A phenylalanine sits beside a tyrosine on a lysine-rich helix of 50S ribosomal protein L9 from Buchnera aphidicola. Together with nearby strands and loops, that helix forms the site for a 68-residue minibinder.

Target sequence: MNVILLVSFKRLGLLGDIVKVKPGYARNFLFPKNIALPAFQENINYFENKKRILEEKISKALILAKLRAKEVKKFKNIVLFSKSGSNGKLFGSINSRDISRKFLELGINIKKSEIKLKNKVLKTVGEHFFIFKPHKEVSVQIKILIKSKENT

Starting binder: EDYLPYIDPNASIEELKERVEYLKKELQRLVKQNPGGDSKIMQKILEIIFVIRRLQKMIKEKEEEEKQ

Modelled complex:
Amino acid sequence: MNVILLVSFKRLGLLGDIVKVKPGYARNFLFPKNIALPAFQENINYFENKKRILEEKISKALILAKLRAKEVKKFKNIVLFSKSGSNGKLFGSINSRDISRKFLELGINIKKSEIKLKNKVLKTVGEHFFIFKPHKEVSVQIKILIKSKENT
Amino acid sequence: EDYLPYIDPNASIEELKERVEYLKKELQRLVKQNPGGDSKIMQKILEIIFVIRRLQKMIKEKEEEEKQ
């Protein structure tokens, strides 16, 4: 008969495994000891369908985050302009909100909470990198270029 | 009662382990309450088993990442 394990048990298997055992072993040992339960086909079918639906929901957020990361990575030559001195220091700074706003201008909605900067702000012209992290398991490094804003 | 929120990919290894131990206790409690194979209790038991299996898989994956 088929049984579902409630604990990891010796060579039978891990918690949640469905294994075939002799009926006497199940009735006289496994069930009284709460090591396993009978695996009726109706309950197996119900569980497998519900499991499939639940696994799809969990993985959907990860898949979406991976797609967003690919789209952001495709953008090349992201340029932000800011006023700076002749030494290359910005008069102000560029933060995650400024980066988020720039991407929104390009048609990509990135939350400032998804942008990771090493020092929280950027204070110089030149090439910089930030981490776009739309999900705990999804990170991509994005290059940006800060140029000095000329007199107009 | 819904056990799916216990599956949190952002939780730490220690938090995931604590949730597994809690759910194992809850599983045994429900098994003792199911003298006649009540289908509602059986469905809860099966859901907890699924959640435990998923949490254990997540813990194993996170531990493998830390070894690298």

All structures and binding effects described here are predicted by computer, not measured in a lab. Each trial makes one or more substitutions in the parent, meaning the best binder so far.

Q: What does E47I do in the binder's second helix?

A: Computed binding goes down, and the parent stays. The glutamate only grazes target K50, and the isoleucine variant cannot be placed reliably on the target, so contacts don't explain the drop.

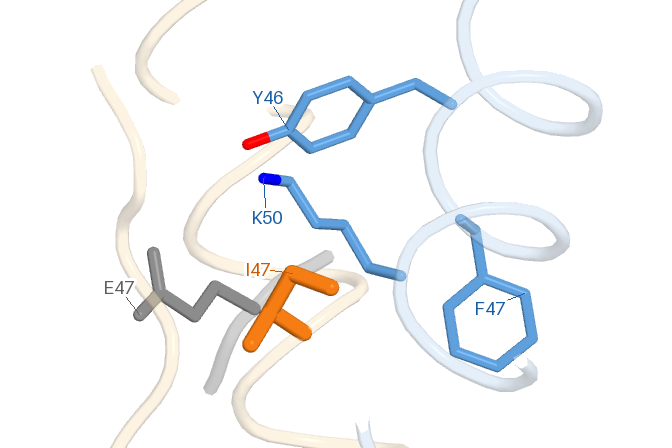
E47I near target Y46, F47 and K50, with the old side chain gray, the new one orange and target residues blue. Throughout, dashed lines are the polar contacts of just the one model drawn; a bond that most other predictions lack is treated as absent in the text.

Q: How about V31A, in the first helix?

A: It is expected to help, and becomes the parent. Valine rests against target L6 and N34, which alanine hardly reaches. Elsewhere, binder K62 is no longer close to the like charge of target K136. A smaller side chain may let the binder settle more comfortably.

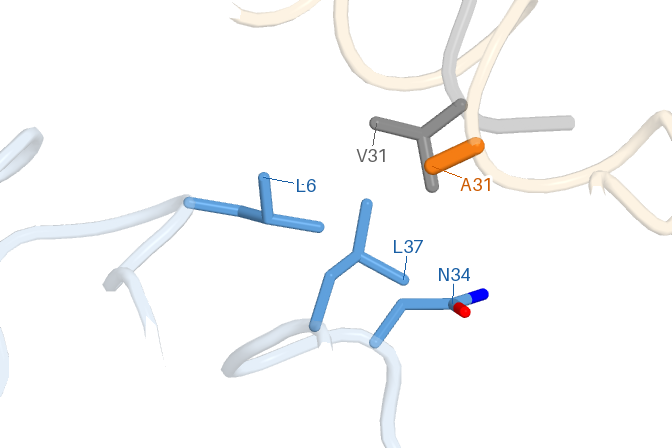
V31A beside target L6, N34 and L37.

Q: What happens with I49Y, in the second helix?

A: Computed binding goes down sharply. The parent's isoleucine sits among target I4, L15 and F47, a hydrophobic cluster. The variant has no dependable modelled position, but a plausible reading is that tyrosine is too large and polar for this space.

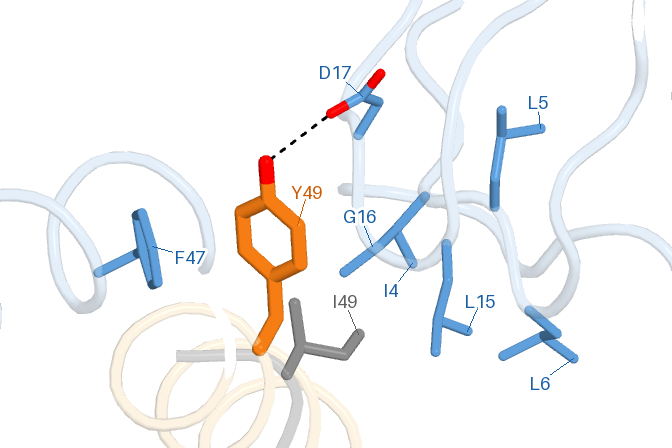
I49Y among target residues including I4, L15 and F47.

Q: And I52R, one turn along?

A: This is expected to hurt badly. Isoleucine covers target L15, while the arginine variant yields no trustworthy complex. A charged group is probably a poor partner for that leucine.

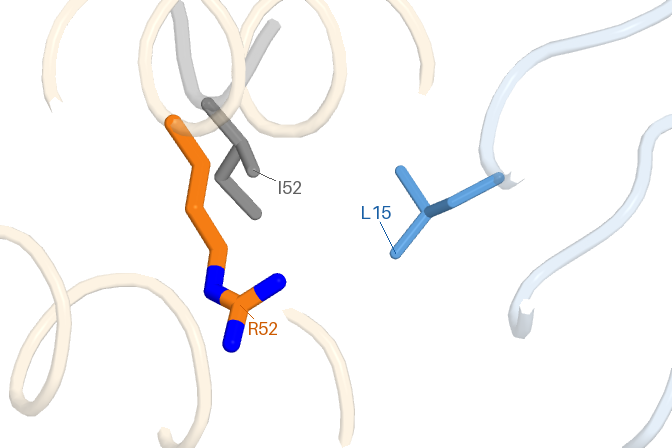
I52R next to target L15.

Q: Does Q28I change things in the first helix?

A: Computed binding holds about level, so the parent stays. Glutamine skims target L6, V7 and N34. Isoleucine makes firmer contact with L6, and binder L4 picks up target K57, without any clear benefit.

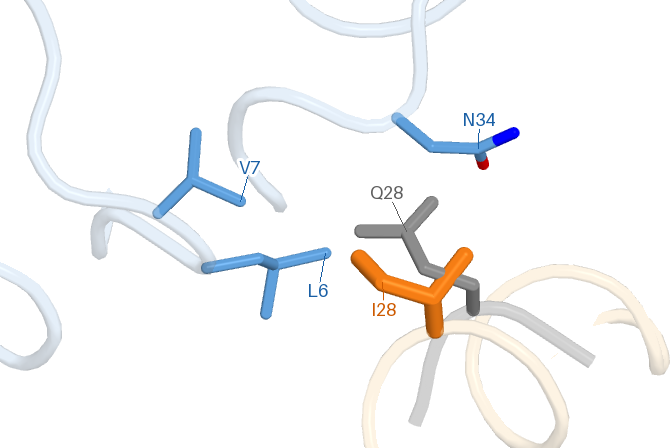
Q28I with target L6, V7 and N34.

Q: What about L27Q, next door?

A: Computed binding goes down. Glutamine keeps leucine's contact with target L6 and adds a hydrogen bond to its backbone, while binder E47 gains a salt bridge to target K50. However, binder L46 loses target Y46 and binder I49 loses target I4. The new bonds may not repay the cost of putting a polar group against a greasy surface.

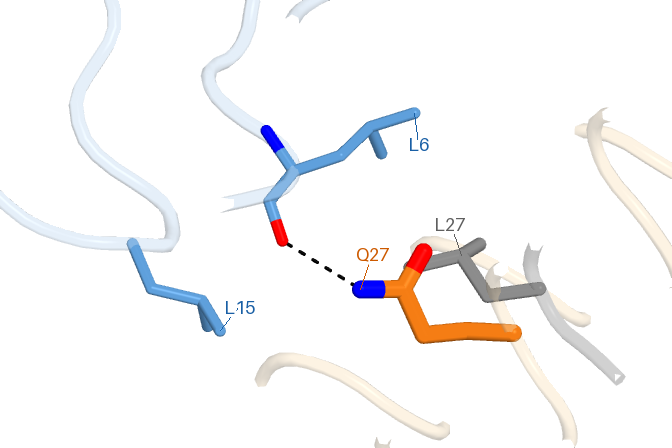
L27Q beside target L6 and L15.

Q: How does F50V fare in the second helix?

A: Computed binding goes up, making this the new parent. Phenylalanine lies against target K51 and L54; valine keeps both and also meets F47 and K50. Binder I7 now reaches target L54, and binder R53 touches target G16 and hydrogen-bonds to its backbone. Removing the ring seems to let the helix nestle closer.

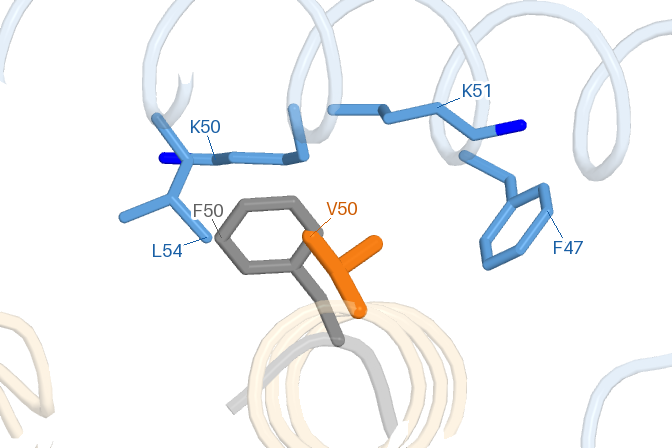
F50V facing target F47, K50, K51 and L54.

Q: What comes of P9A+L46F+R53M, spanning the early loop and second helix?

A: Little change is expected, and the parent stays. Alanine gives up proline's faint touch on target K136. Phenylalanine keeps leucine's partners, target I4, N43, Y46 and F47. Methionine trades arginine's backbone hydrogen bonds and its salt bridge with target D17 for packing against target L15, G16 and F47. Gains and losses could be cancelling.

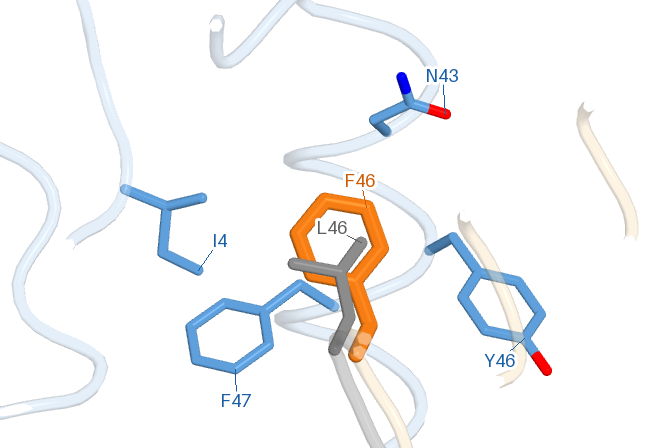
L46F among target I4, N43, Y46 and F47.

Q: Back in the first helix, what does L27R do?

A: It is expected to hurt. Like glutamine, arginine retains contact with target L6 and hydrogen-bonds to its backbone. Meanwhile, binder K24 leaves target L15, and binder Q28 and R53 lose hydrogen bonds to target N34 and L15, respectively. Again, a polar side chain seems a poor replacement for leucine.

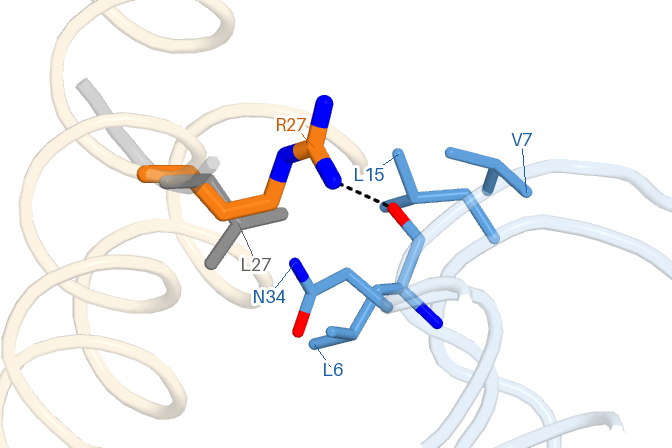
L27R with target L6, V7, L15 and N34.

Q: And A31S, a turn further on?

A: Computed binding is essentially unchanged, so alanine stays. Both small residues just brush target L6 and N34. Binder Q28 loses its hydrogen bond to the target N34 backbone, apparently at little cost.

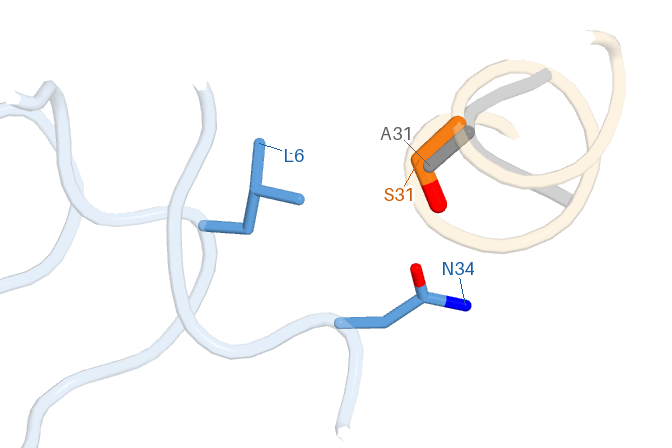
A31S near target L6 and N34.

Q: What does Q28Y bring to the same helix?

A: It is expected to be roughly neutral, and is not kept. Glutamine's hydrogen bond to the target N34 backbone gives way to one with the L6 backbone, and the ring leans on target L6 and V7. Binder I7 loses target L54. Position 28 appears to accept quite different chemistries.

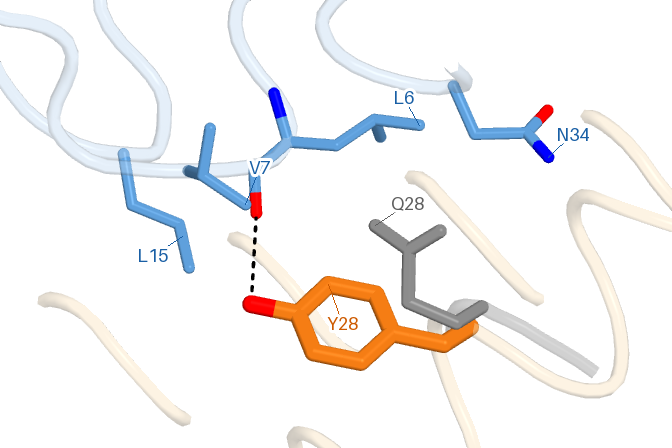
Q28Y alongside target L6, V7, L15 and N34.

Q: How does the second helix take M42I+Q43K+V50F?

A: Computed binding goes down a long way. Binder position 42 shifts from target L37 to N43, position 43 stays on target Y46, and the restored phenylalanine loses target K50. Binder L46, I49 and R54 also lose packing along the target helix. The ring is a reasonable suspect given the F50V result, but the other substitutions may contribute.

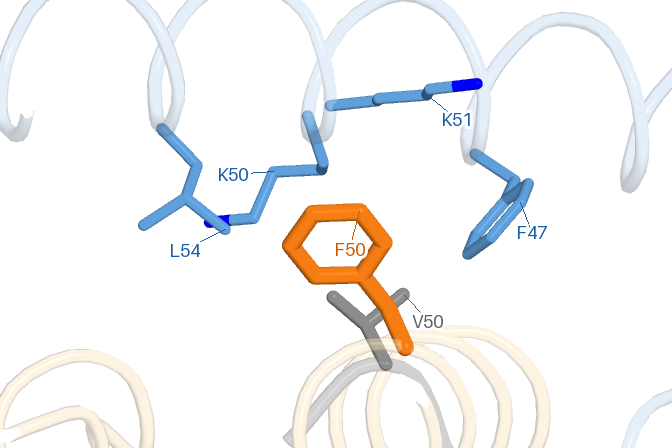
V50F against target F47, K50, K51 and L54.

Q: What about N10R, in the early loop?

A: Computed binding stays much the same, as does the choice of parent. Arginine lies against target K136, which asparagine scarcely reaches, but brings its positive charge near target K133. Packing and repulsion may offset each other.

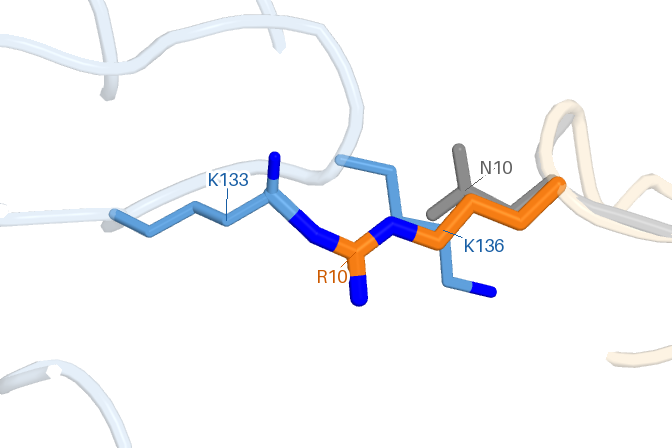
N10R near target K133 and K136, with the old binder laid onto the new pose.

Q: What follows from L46N+V50I+R54L, all in the second helix?

A: The set is expected to hurt a great deal. Asparagine keeps target Y46 and F47 but loses I4 and N43. Isoleucine retains valine's partners. Leucine at 54 keeps target I58, giving up target L54 and the salt bridge with E55. Lost hydrophobic cover and lost charge pairing are both plausible causes.

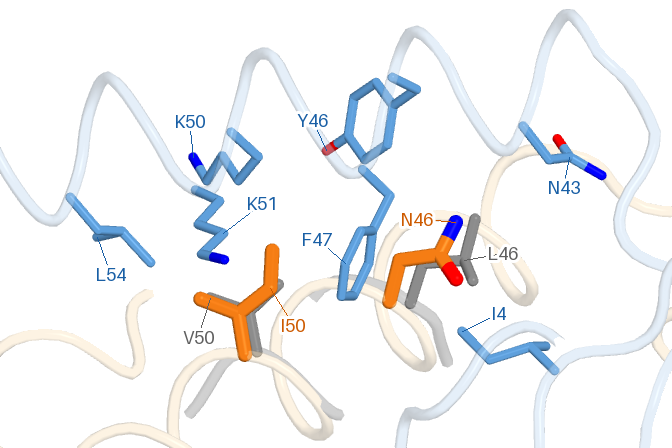
V50I and L46N with target residues including I4, N43, Y46 and F47.

Q: What is the effect of L27G, in the first helix?

A: Down goes computed binding. Glycine has no side chain to replace leucine's contact with target L6, and may also loosen the helix. Taken with glutamine and arginine, this suggests that position 27 needs nonpolar bulk.

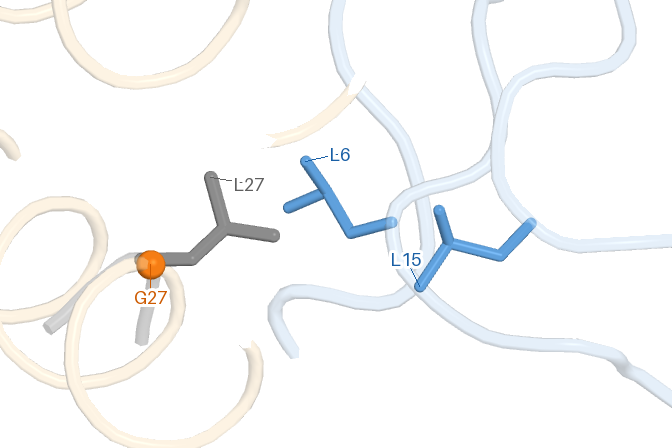
L27G beside target L6 and L15.

Q: How does Q43S+I52F+R54T play out in the second helix?

A: Computed binding goes down steeply. Serine lets go of target Y46, while phenylalanine stays on target L15. Threonine loses target L54 and the E55 salt bridge, and only grazes I58. Binder R53 also comes away from target G16. The shorter side chains may lack reach, or the ring may crowd its neighbors; this trial cannot separate the two.

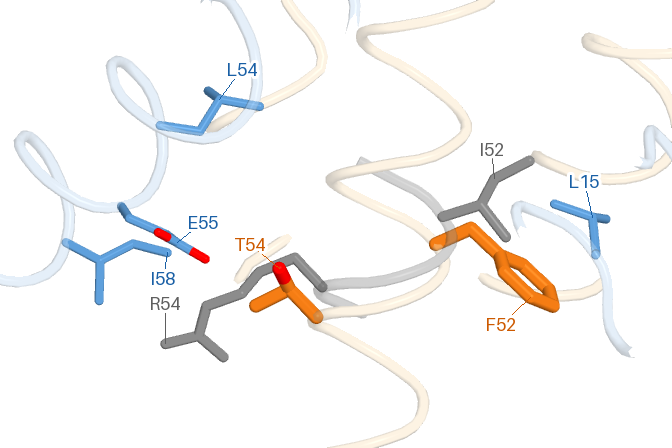
R54T and I52F with target L15, L54, E55 and I58.

Q: Does K32R matter in the first helix?

A: No real change is expected, and lysine stays. Both side chains are positive, and both make only glancing contact with target N34.

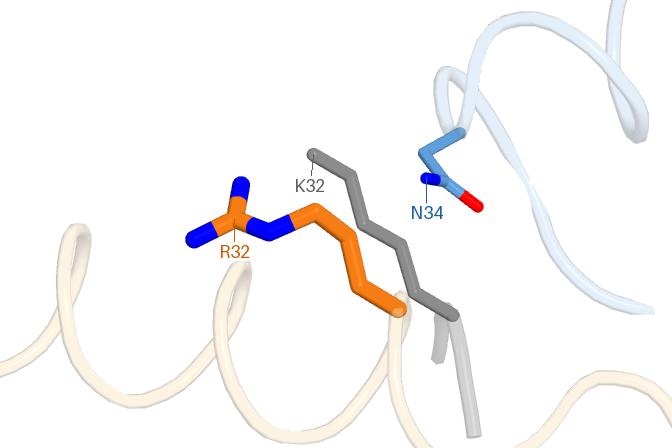
K32R near target N34.

Q: What about L27M+V50I+R53E, across both helices?

A: Together they are expected to hurt. Methionine keeps target L6 and adds L15, while isoleucine loses target L54. Glutamate finds a salt bridge with target K51 but abandons arginine's bonds to target D17 and the L15 and G16 backbone. Reversing the charge near D17 may be costly, though it is not tested alone.

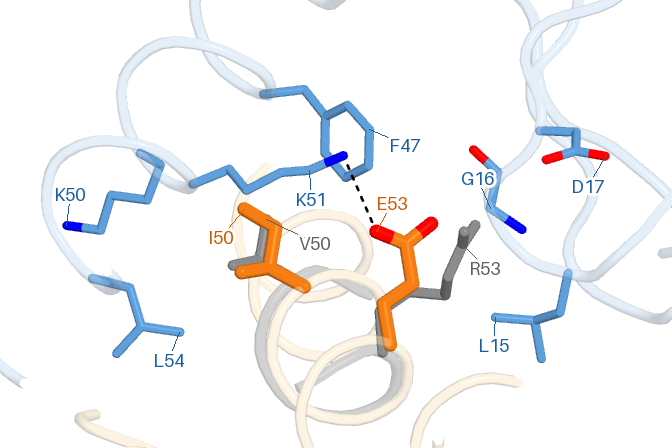
V50I and R53E with target residues including D17, F47, K51 and L54.

Q: What does M42Y+E47I+K62Y do along the second helix?

A: Computed binding goes up, and this becomes the parent. Tyrosine at 42 keeps methionine's contact with target L37, adds N43 and hydrogen-bonds to the P38 backbone. Isoleucine keeps target K50 and adds Y46. Tyrosine at 62 rests against target K136, replacing a likely repulsion between lysines. In the loop, binder L4 gains target I53 and L54, and binder P9 forms a backbone hydrogen bond with target K136.

No single substitution can take the credit. E47I alone lowers computed binding in the starting design, so either its surroundings now suit it or its companions outweigh it.

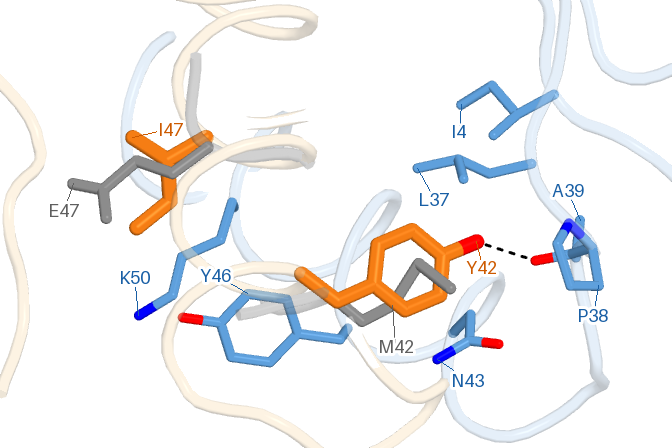
M42Y and E47I with target residues including L37, P38, N43, Y46 and K50.

That design is the best overall. It carries V31A+M42Y+E47I+F50V+K62Y, and its computed binding is far above that of the start.

Final binder: EDYLPYIDPNASIEELKERVEYLKKELQRLAKQNPGGDSKIYQKILIIIVVIRRLQKMIKEYEEEEKQ

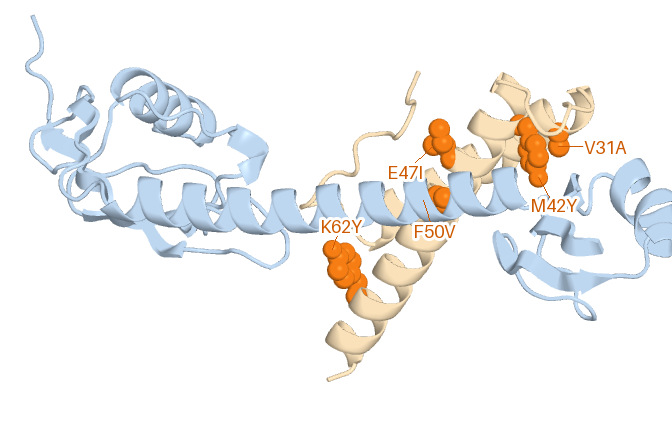
The final complex, with the target pale blue, the binder pale orange and side chains that differ from the start as orange spheres.

For this target, the predictions favor a hydrophobic face on the binder's second helix. Binder L46 and I49 cover target I4 and F47, binder I52 meets target L15, and a compact valine at 50 fits the target helix better than phenylalanine. On the first helix, they favor leucine at 27 against target L6 and a small residue at 31. Binder positions 10, 28 and 32 tolerate the substitutions tried.

Around that core, the best model pairs binder R53 and R54 with target D17 and E55, although methionine at 53 is tolerated in one combination. Tyrosines at 42 and 62 with isoleucine at 47 are favored as a set. The predictions argue against tyrosine at 49, arginine at 52, and polar residues or glycine at 27, even when a new hydrogen bond appears. With less certainty, because these come only in combinations, they also discourage a polar residue at 46, a negative charge at 53 and giving up the arginine at 54.